# Mutating a nanobody against thioredoxin

Target, bacterial thioredoxin: MSEDSATVAVTDDSFSTDVLGSSKPVLVDFWATWCGPCKMVAPVLEEIAAEKGDQLTVAKIDVDVDANPATARDFQVVSIPTMILFKDGAPVKRIVGAKGKAALLRELSDAL

Starting nanobody, numbered sequentially along its chain: QVQLVESGGALVQPGGSLRLSCAASGFTSDNYVMRWYRQAPGKEREWVAGILSIGGQTSYEDSVEGRFTISRDDARNTVYLQMNSLKPEDTAVYYCTKRDWDGRLTNREEYWGQGTQVTVSS

Backbone model:
């Protein structure tokens, strides 16, 4: 029914196409359902995705044990939430831990 | 210090093929990305393709996907761009880049080659 989310879900299988191959920078949120701080960041990411959609894609990858373990391993994500900004096929910035909207926008400002 | 040398640029007719090479020297690193960018006269530089050291994952800008293939030869420390079905709009100077990275993704210097000219014209 509702696909009102401004963020997009990605998987280990879609990551190369949807993130690495994207024409826009992609901020990827590594999260899991059991992660309380991840849930606090989710609405902030939705706001950023809605406001910055022309400049940035905001993607989410579920790294729970039965979901998407490979990408987190490949990019050395050892705690969640972790967000990594990808640009031109490569990781370019890492943001560890839950952050408020202003803090996230500051972290992203020199990369957008 | 990292040095990158591109080669293989040439004049080719539409529909033709070329293979670009990028020989890298200087660094040994387990975590890096090598990329191709291109810049046509009067245009901004644009990303074309990339290959990650980890897993050999490749990625392509939409307009070249299916026509271009990036690959690497670790023994020769060289990255290739096989370009098929070339179009006039592929005309540009093609640049190879290399960036090492660690798990913290601290800003690392990105190294650029001098470029090789590809011209697609009938």
């Amino acid at each position: 029914m509702s696909e009102d989310s401004a963020t997009v879900a990605v998987t280990d299988d879609s990551f190369s196409t949807d993130v690495l191959g994207s024409s826009k920078p992609v901020l990827v949120d590594f999260w899991a359902t059991w992660c309380g701080p991840c849930k606090m960041v989710a609405p902030v990411l939705e706001e950023i995705a809605a406001e910055k959609g022309d400049q940035l894609t905001v993607a989410k990858i579920d790294v729970d044990v039965d979901a998407n373990p490979a990408t987190a391993r490949d990019f050395q994500v050892v705690s969640i939430p972790t967000m990594i900004l990808f640009k031109d096929g490569a990781p370019v910035k890492r943001i560890v831990g839950a952050k408020g909207k202003a803090a996230l926008l500051r972290e992203l400002s020199d990369a957008l | 210090q990292v040095q990158l040398v591109e080669s293989g640029g040439a004049l080719v007719q539409p529909g033709g093929s070329l293979r670009l090479s990028c020989a890298a020297s200087g660094f040994t690193s387990d975590n890096y990305v090598m990329r191709w960018y291109r810049q046509a006269p009067g245009k901004e530089r644009e990303w074309v393709a990339g290959i990650l050291s980890i897993g050999g994952q490749t990625s392509y800008e939409d307009s070249v996907e299916g026509r271009f293939t990036i690959s690497r030869d670790d023994a020769r420390n060289t990255v290739y761009l096989q370009m098929n079905s070339l179009k006039p709009e592929d005309t540009a100077v093609y640049y190879c880049t290399k960036r090492d990275w660690d798990g913290r993704l601290t800003n690392r210097e990105e190294y650029w080659g001098q470029g090789t000219q590809v011209t697609v014209s009938s």

All structures and binding effects described here were computed rather than measured.

## 1. Arg99→Lys

Arg99→Lys, in the nanobody's CDR3 loop, was predicted to destabilize the complex severely relative to the starting design. Arginine had rested against target Val92, whereas the candidate could not be placed reliably. Lysine keeps the positive charge, and that contact alone does not explain so large a loss.

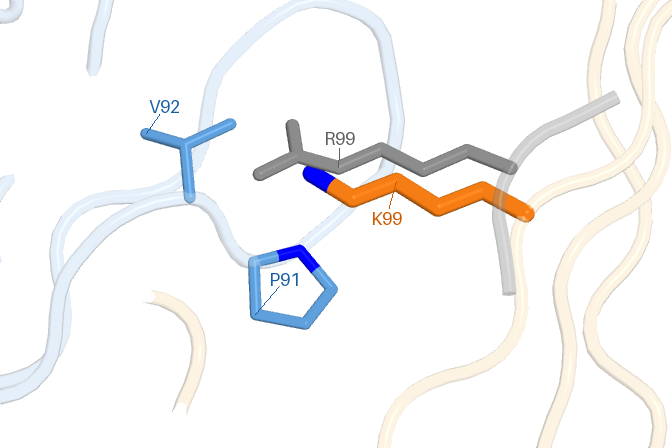
Arg99→Lys near target Pro91 and Val92, with the old side chain gray, the new one orange and target residues blue. Only one of the repeated predictions is pictured each time, with dashes for its possible hydrogen bonds; the text counts only contacts that most of the models share.

## 2. Ile54→Glu

With Ile54→Glu in CDR2, predicted affinity fell sharply. Isoleucine had lain against Asp74 on a target helix; the glutamate's position was uncertain. Losing a compact hydrophobic side chain may have hurt, perhaps compounded by repulsion between two carboxylates.

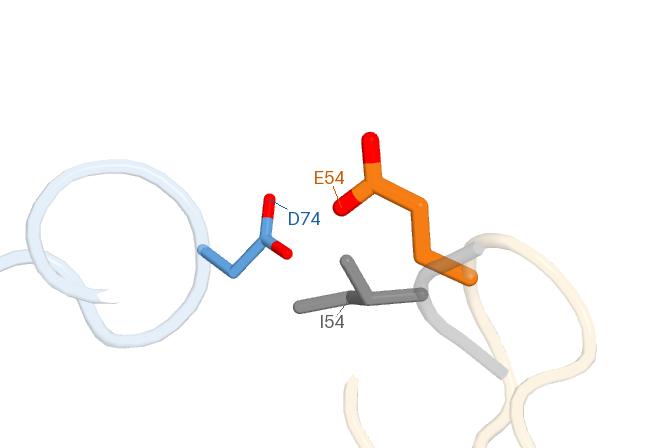
Ile54→Glu, overlaid on the earlier pose beside target Asp74.

## 3. Ser59→Phe + Arg104→Trp

Ser59→Phe + Arg104→Trp greatly lowered predicted affinity. Ser59 in CDR2 had contacted target Leu20, while Arg104 in CDR3 only grazed target Arg94. No dependable binding arrangement emerged, and either aromatic side chain could have been responsible.

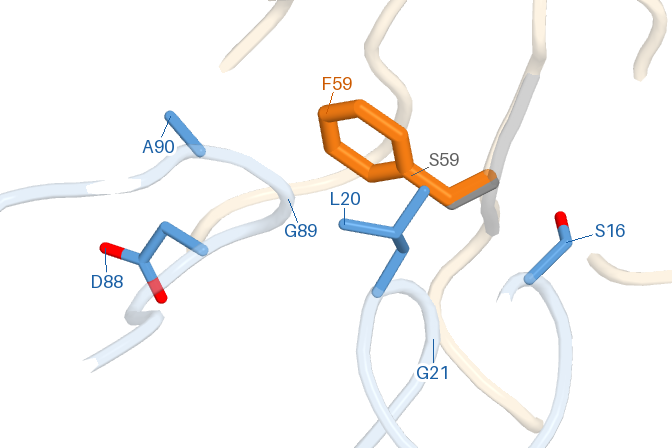
Ser59→Phe, overlaid on the earlier pose near target Ser16, Leu20 and Asp88.

## 4. Ser59→Ile

Ser59→Ile was predicted to destabilize the complex strongly. Isoleucine might seem a natural partner for target Leu20, which the serine touched, yet the candidate had no well-defined placement. The site may lack room for a branched side chain.

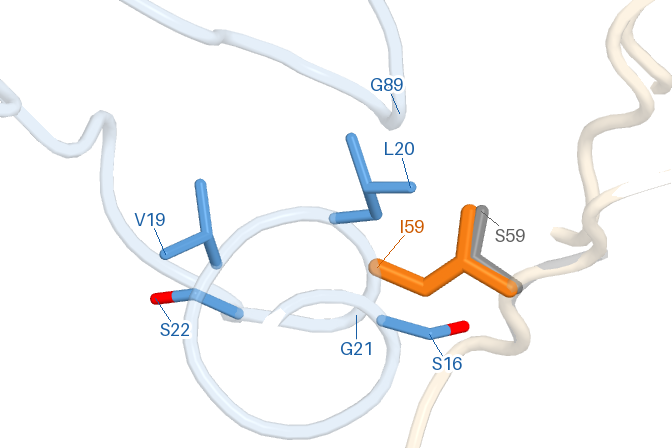
Ser59→Ile, superimposed on the earlier pose near target Ser16, Leu20 and Gly21.

## 5. Asn107→Met

Predicted affinity fell with Asn107→Met in CDR3, leaving the starting design as the running best. Asparagine had only brushed target Val92, and the new binding geometry was uncertain, so the contacts offer no clear explanation.

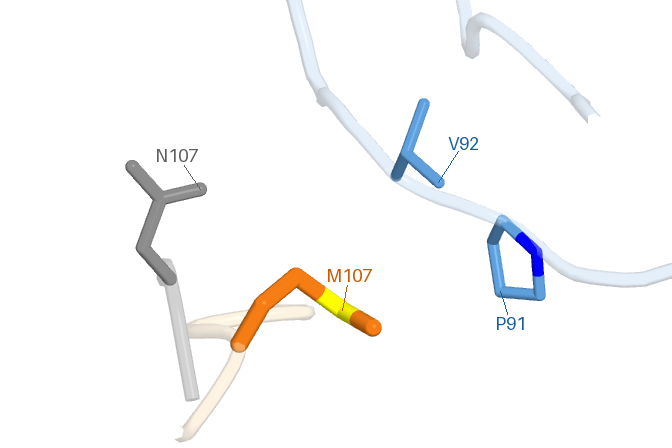
Asn107→Met near target Pro91 and Val92.

## 6. Gln57→Tyr

Gln57→Tyr in CDR2 was predicted to stabilize the complex greatly, and this candidate became the running best. Glutamine had contacted target Leu20. Tyrosine kept that contact, also lay against target Asp74 and Phe75, and formed a hydrogen bond with Asp74, bridging two helices.

An aromatic ring suits leucine and phenylalanine, while its hydroxyl can donate to a carboxylate. That combination probably outweighed two losses elsewhere: binder Leu52 no longer met target Leu20, and binder Thr58 lost its backbone hydrogen bond to target Ser16.

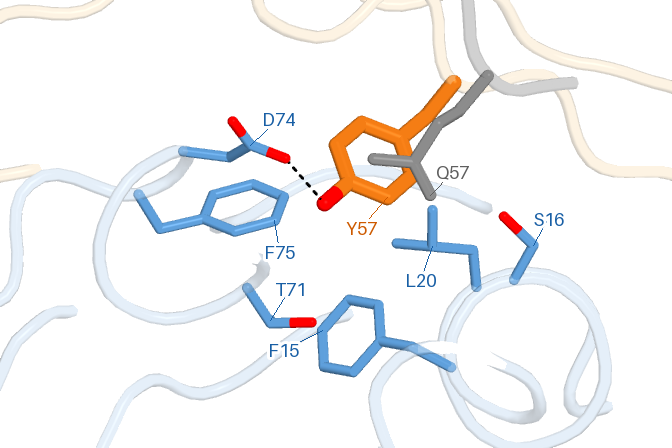
Gln57→Tyr among target Leu20, Asp74 and Phe75.

## 7. Gly55→Met + Tyr57→Asn

Gly55→Met + Tyr57→Asn, both in CDR2, sent predicted affinity far below the running best. Glycine had scarcely reached target Asp74, and the candidate could not be positioned with confidence. Asparagine is probably too short to span target Leu20, Asp74 and Phe75 as tyrosine did, although methionine may share the blame.

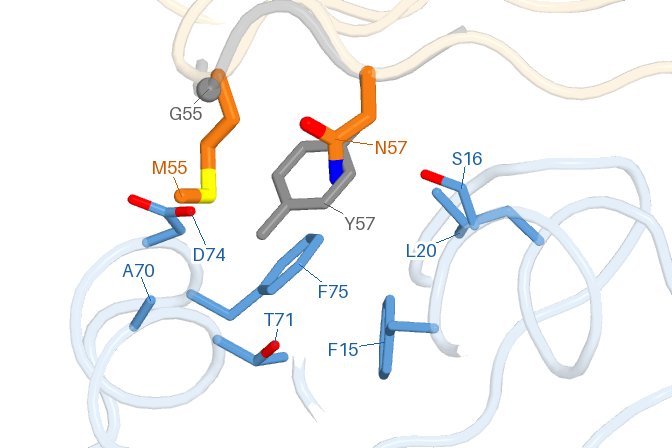
Gly55→Met + Tyr57→Asn, overlaid on the earlier pose near target Leu20, Asp74 and Phe75.

## 8. Ile54→Tyr

A large drop in predicted affinity followed Ile54→Tyr. In the running best, isoleucine only skimmed target Asp74, so lost contact explains little. The ring may have been too bulky, but the modelled complex was too uncertain to confirm this.

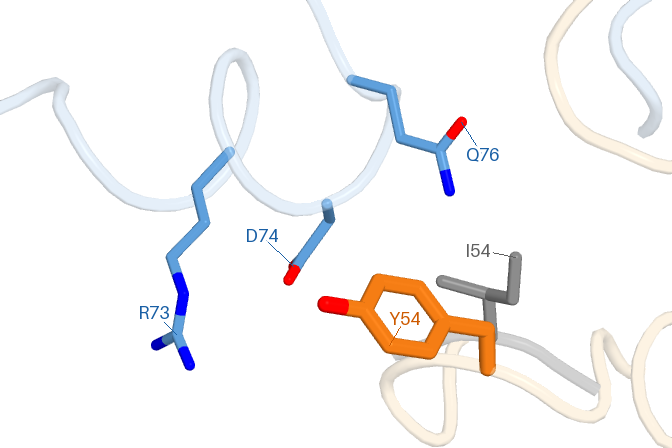
Ile54→Tyr beside target Arg73, Asp74 and Gln76.

## 9. Leu52→Trp + Ile54→Arg

Together, Leu52→Trp + Ile54→Arg were predicted to destabilize the complex severely. Leu52 in CDR2 had nestled against target Phe75 and Ala90, a hydrophobic spot that tryptophan might overfill. Arginine could in principle pair with target Asp74, but no reliable arrangement emerged, and the two effects cannot be separated.

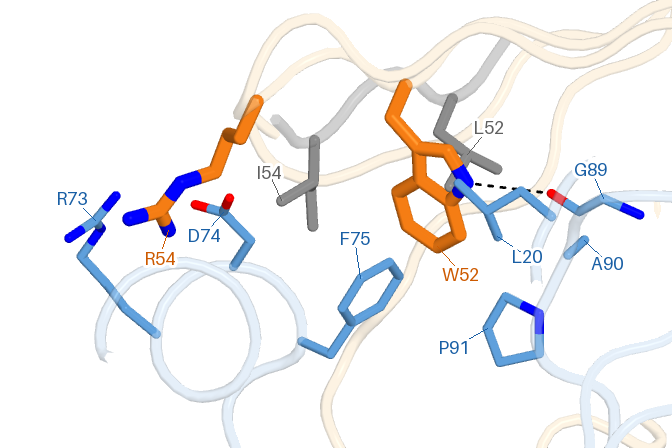
Leu52→Trp + Ile54→Arg near target Asp74, Phe75 and Ala90.

## 10. Ser59→Asp

Predicted affinity fell steeply with Ser59→Asp. Serine's contact with target Leu20 gave way to an uncertain placement. As with isoleucine, extra size may have been the problem, and a charge beside leucine could add the cost of shedding water.

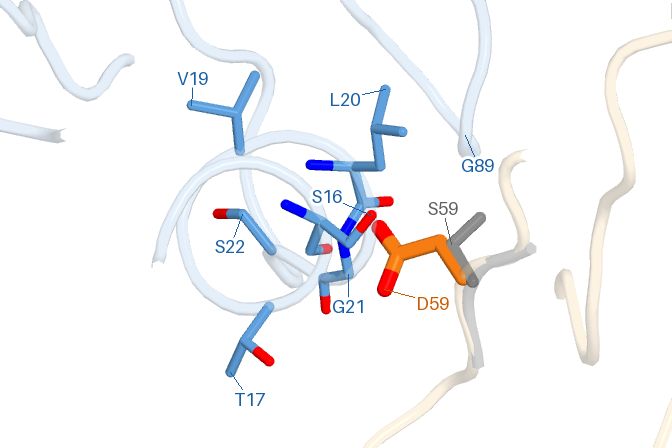
Ser59→Asp, superimposed on the earlier pose near target Ser16, Leu20 and Gly21.

## 11. Tyr57→Asp + Thr58→Ser

The CDR2 pair Tyr57→Asp + Thr58→Ser was predicted to destabilize the complex greatly. Threonine had made only glancing contact with target Ser16, whereas tyrosine bridged two helices. Replacing that ring with a negative charge near target Asp74 is a plausible cause, though neither mutation was tried alone and the geometry remained unresolved.

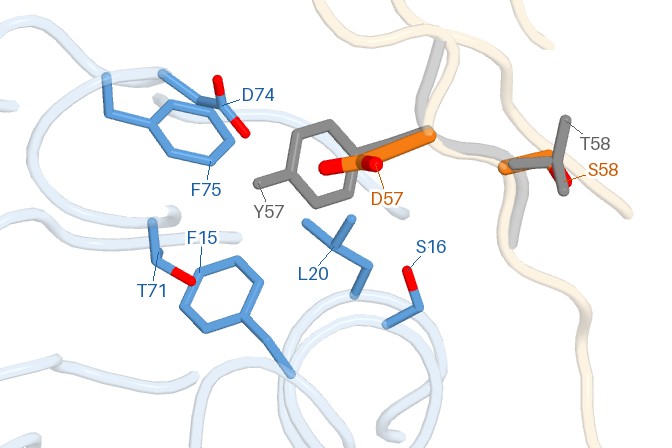
Tyr57→Asp + Thr58→Ser, overlaid on the earlier pose near target Ser16, Leu20, Asp74 and Phe75.

## 12. Gly55→Pro

Predicted affinity rose with Gly55→Pro, which joined Tyr57 in the running best. Glycine had grazed target Asp74 and proline made no consistent target contact, so direct interactions do not explain the gain. Proline restricts the backbone and may have held CDR2 in a favorable shape.

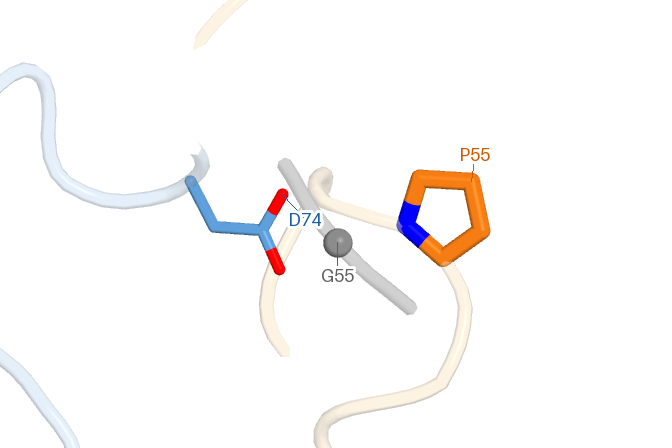
Gly55→Pro near target Asp74.

## 13. Arg99→Leu + Arg104→Asp

Arg99→Leu + Arg104→Asp was predicted to stabilize the complex, and both mutations were carried forward. In the previous running best, Arg99 had hydrogen-bonded to the backbone of target Pro91; leucine had no lasting target contact. Arg104 had lacked a steady target partner, while aspartate lightly touched target Arg94. Elsewhere, binder Arg108 gained contact with target Val92.

Reversing a charge near target Arg94 may have helped, as might a resettling of CDR3, but neither mutation can be credited separately.

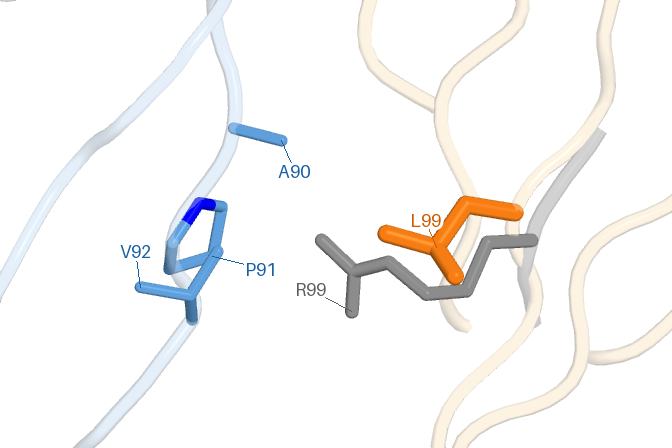
Arg99→Leu near target Ala90, Pro91 and Val92.

## 14. Ser59→Asn

Ser59→Asn sharply reduced predicted affinity. Asparagine retained the contact with target Leu20 and added a hydrogen bond to target Ser16, while binder Arg108 gained one to the backbone of target Val92. However, binder Trp47 and Leu52 lost their packing against target Gly89 and Ala90, respectively. The larger side chain may have disturbed the neighboring fit more than the new bonds could repay.

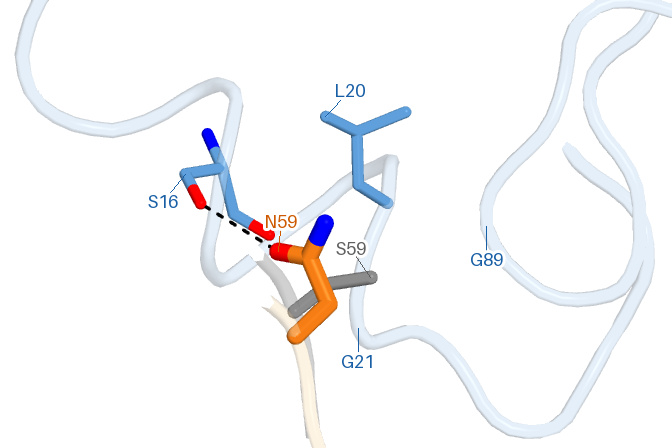
Ser59→Asn among target Ser16, Leu20, Gly21 and Gly89.

## 15. Leu105→Gln

In CDR3, Leu105→Gln was predicted to destabilize the complex strongly. Leucine had lain along a target strand, touching Pro91, Val92, Lys93 and Arg94; glutamine held no persistent target contact. Lysine and arginine have long hydrocarbon stems, so this stretch probably suits a hydrophobic partner despite its charges.

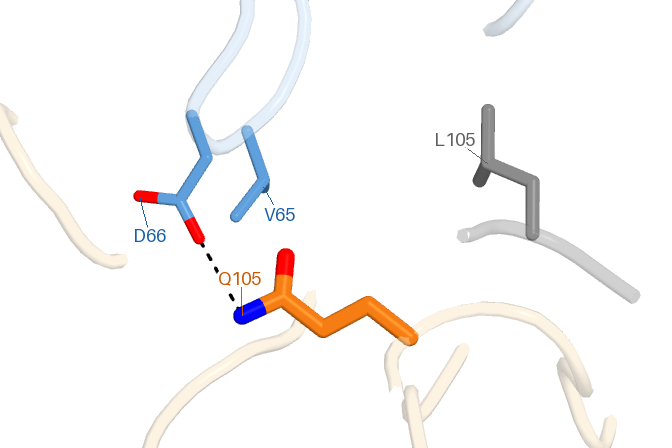
Leu105→Gln, with the old binder overlaid on the new pose and target Val65 and Asp66 drawn.

## 16. Ile54→Asp + Tyr57→Lys

With Ile54→Asp + Tyr57→Lys, predicted affinity fell far below the running best. Isoleucine had rested against target Asp74 and Phe75, but aspartate only brushed Asp74. Lysine preserved tyrosine's contact with target Leu20 while losing those with Asp74 and Phe75, including the hydrogen bond. Binder Pro55 gained contact with target Asp74, and binder Leu52 lost target Ala90. Reduced coverage of the helix probably hurt, though each mutation's share is unknown.

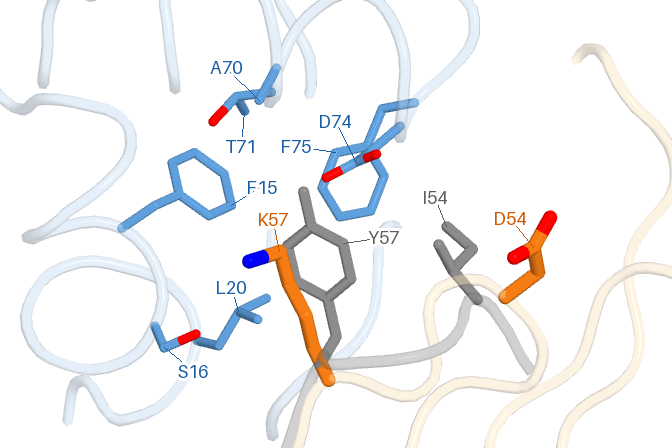
Ile54→Asp + Tyr57→Lys near target Leu20, Asp74 and Phe75.

## What the predictions favor

The best design was candidate 13, carrying Gly55→Pro + Gln57→Tyr + Arg99→Leu + Arg104→Asp. Its predicted affinity was far above that of the start, and its interface was modelled with confidence.

Final sequence: QVQLVESGGALVQPGGSLRLSCAASGFTSDNYVMRWYRQAPGKEREWVAGILSIPGYTSYEDSVEGRFTISRDDARNTVYLQMNSLKPEDTAVYYCTKLDWDGDLTNREEYWGQGTQVTVSS

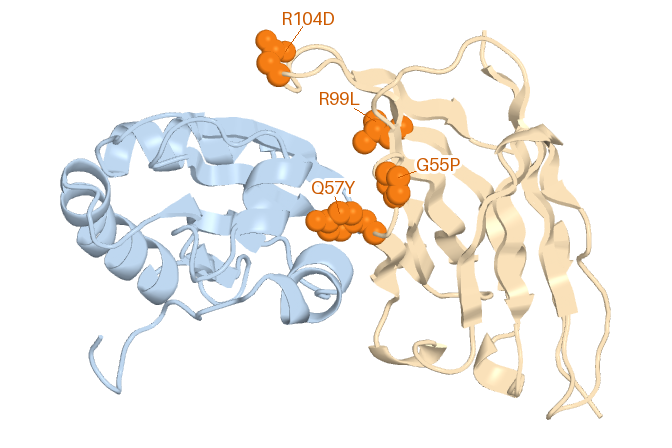
The whole final complex, with thioredoxin pale blue, the nanobody pale orange and side chains differing from the start as orange spheres.

Against the target's helices, the predictions favor tyrosine at binder position 57, covering Leu20 and Phe75 while hydrogen-bonding to Asp74. They favor aliphatic side chains at binder positions 52 and 54, beside target Phe75, and at 105, along the target strand from Pro91 to Arg94. Binder Arg35, Tyr37 and Trp47 supplied hydrogen bonds to Asp88 in a target loop, but were never varied.

Within the binder's loops, the predictions also favor a small serine at 59, proline at 55, and Leu99 together with Asp104. They argue against enlarging position 59, placing charge or an aromatic ring at 54, removing the ring at 57, or introducing lysine at 99, glutamine at 105 or methionine at 107.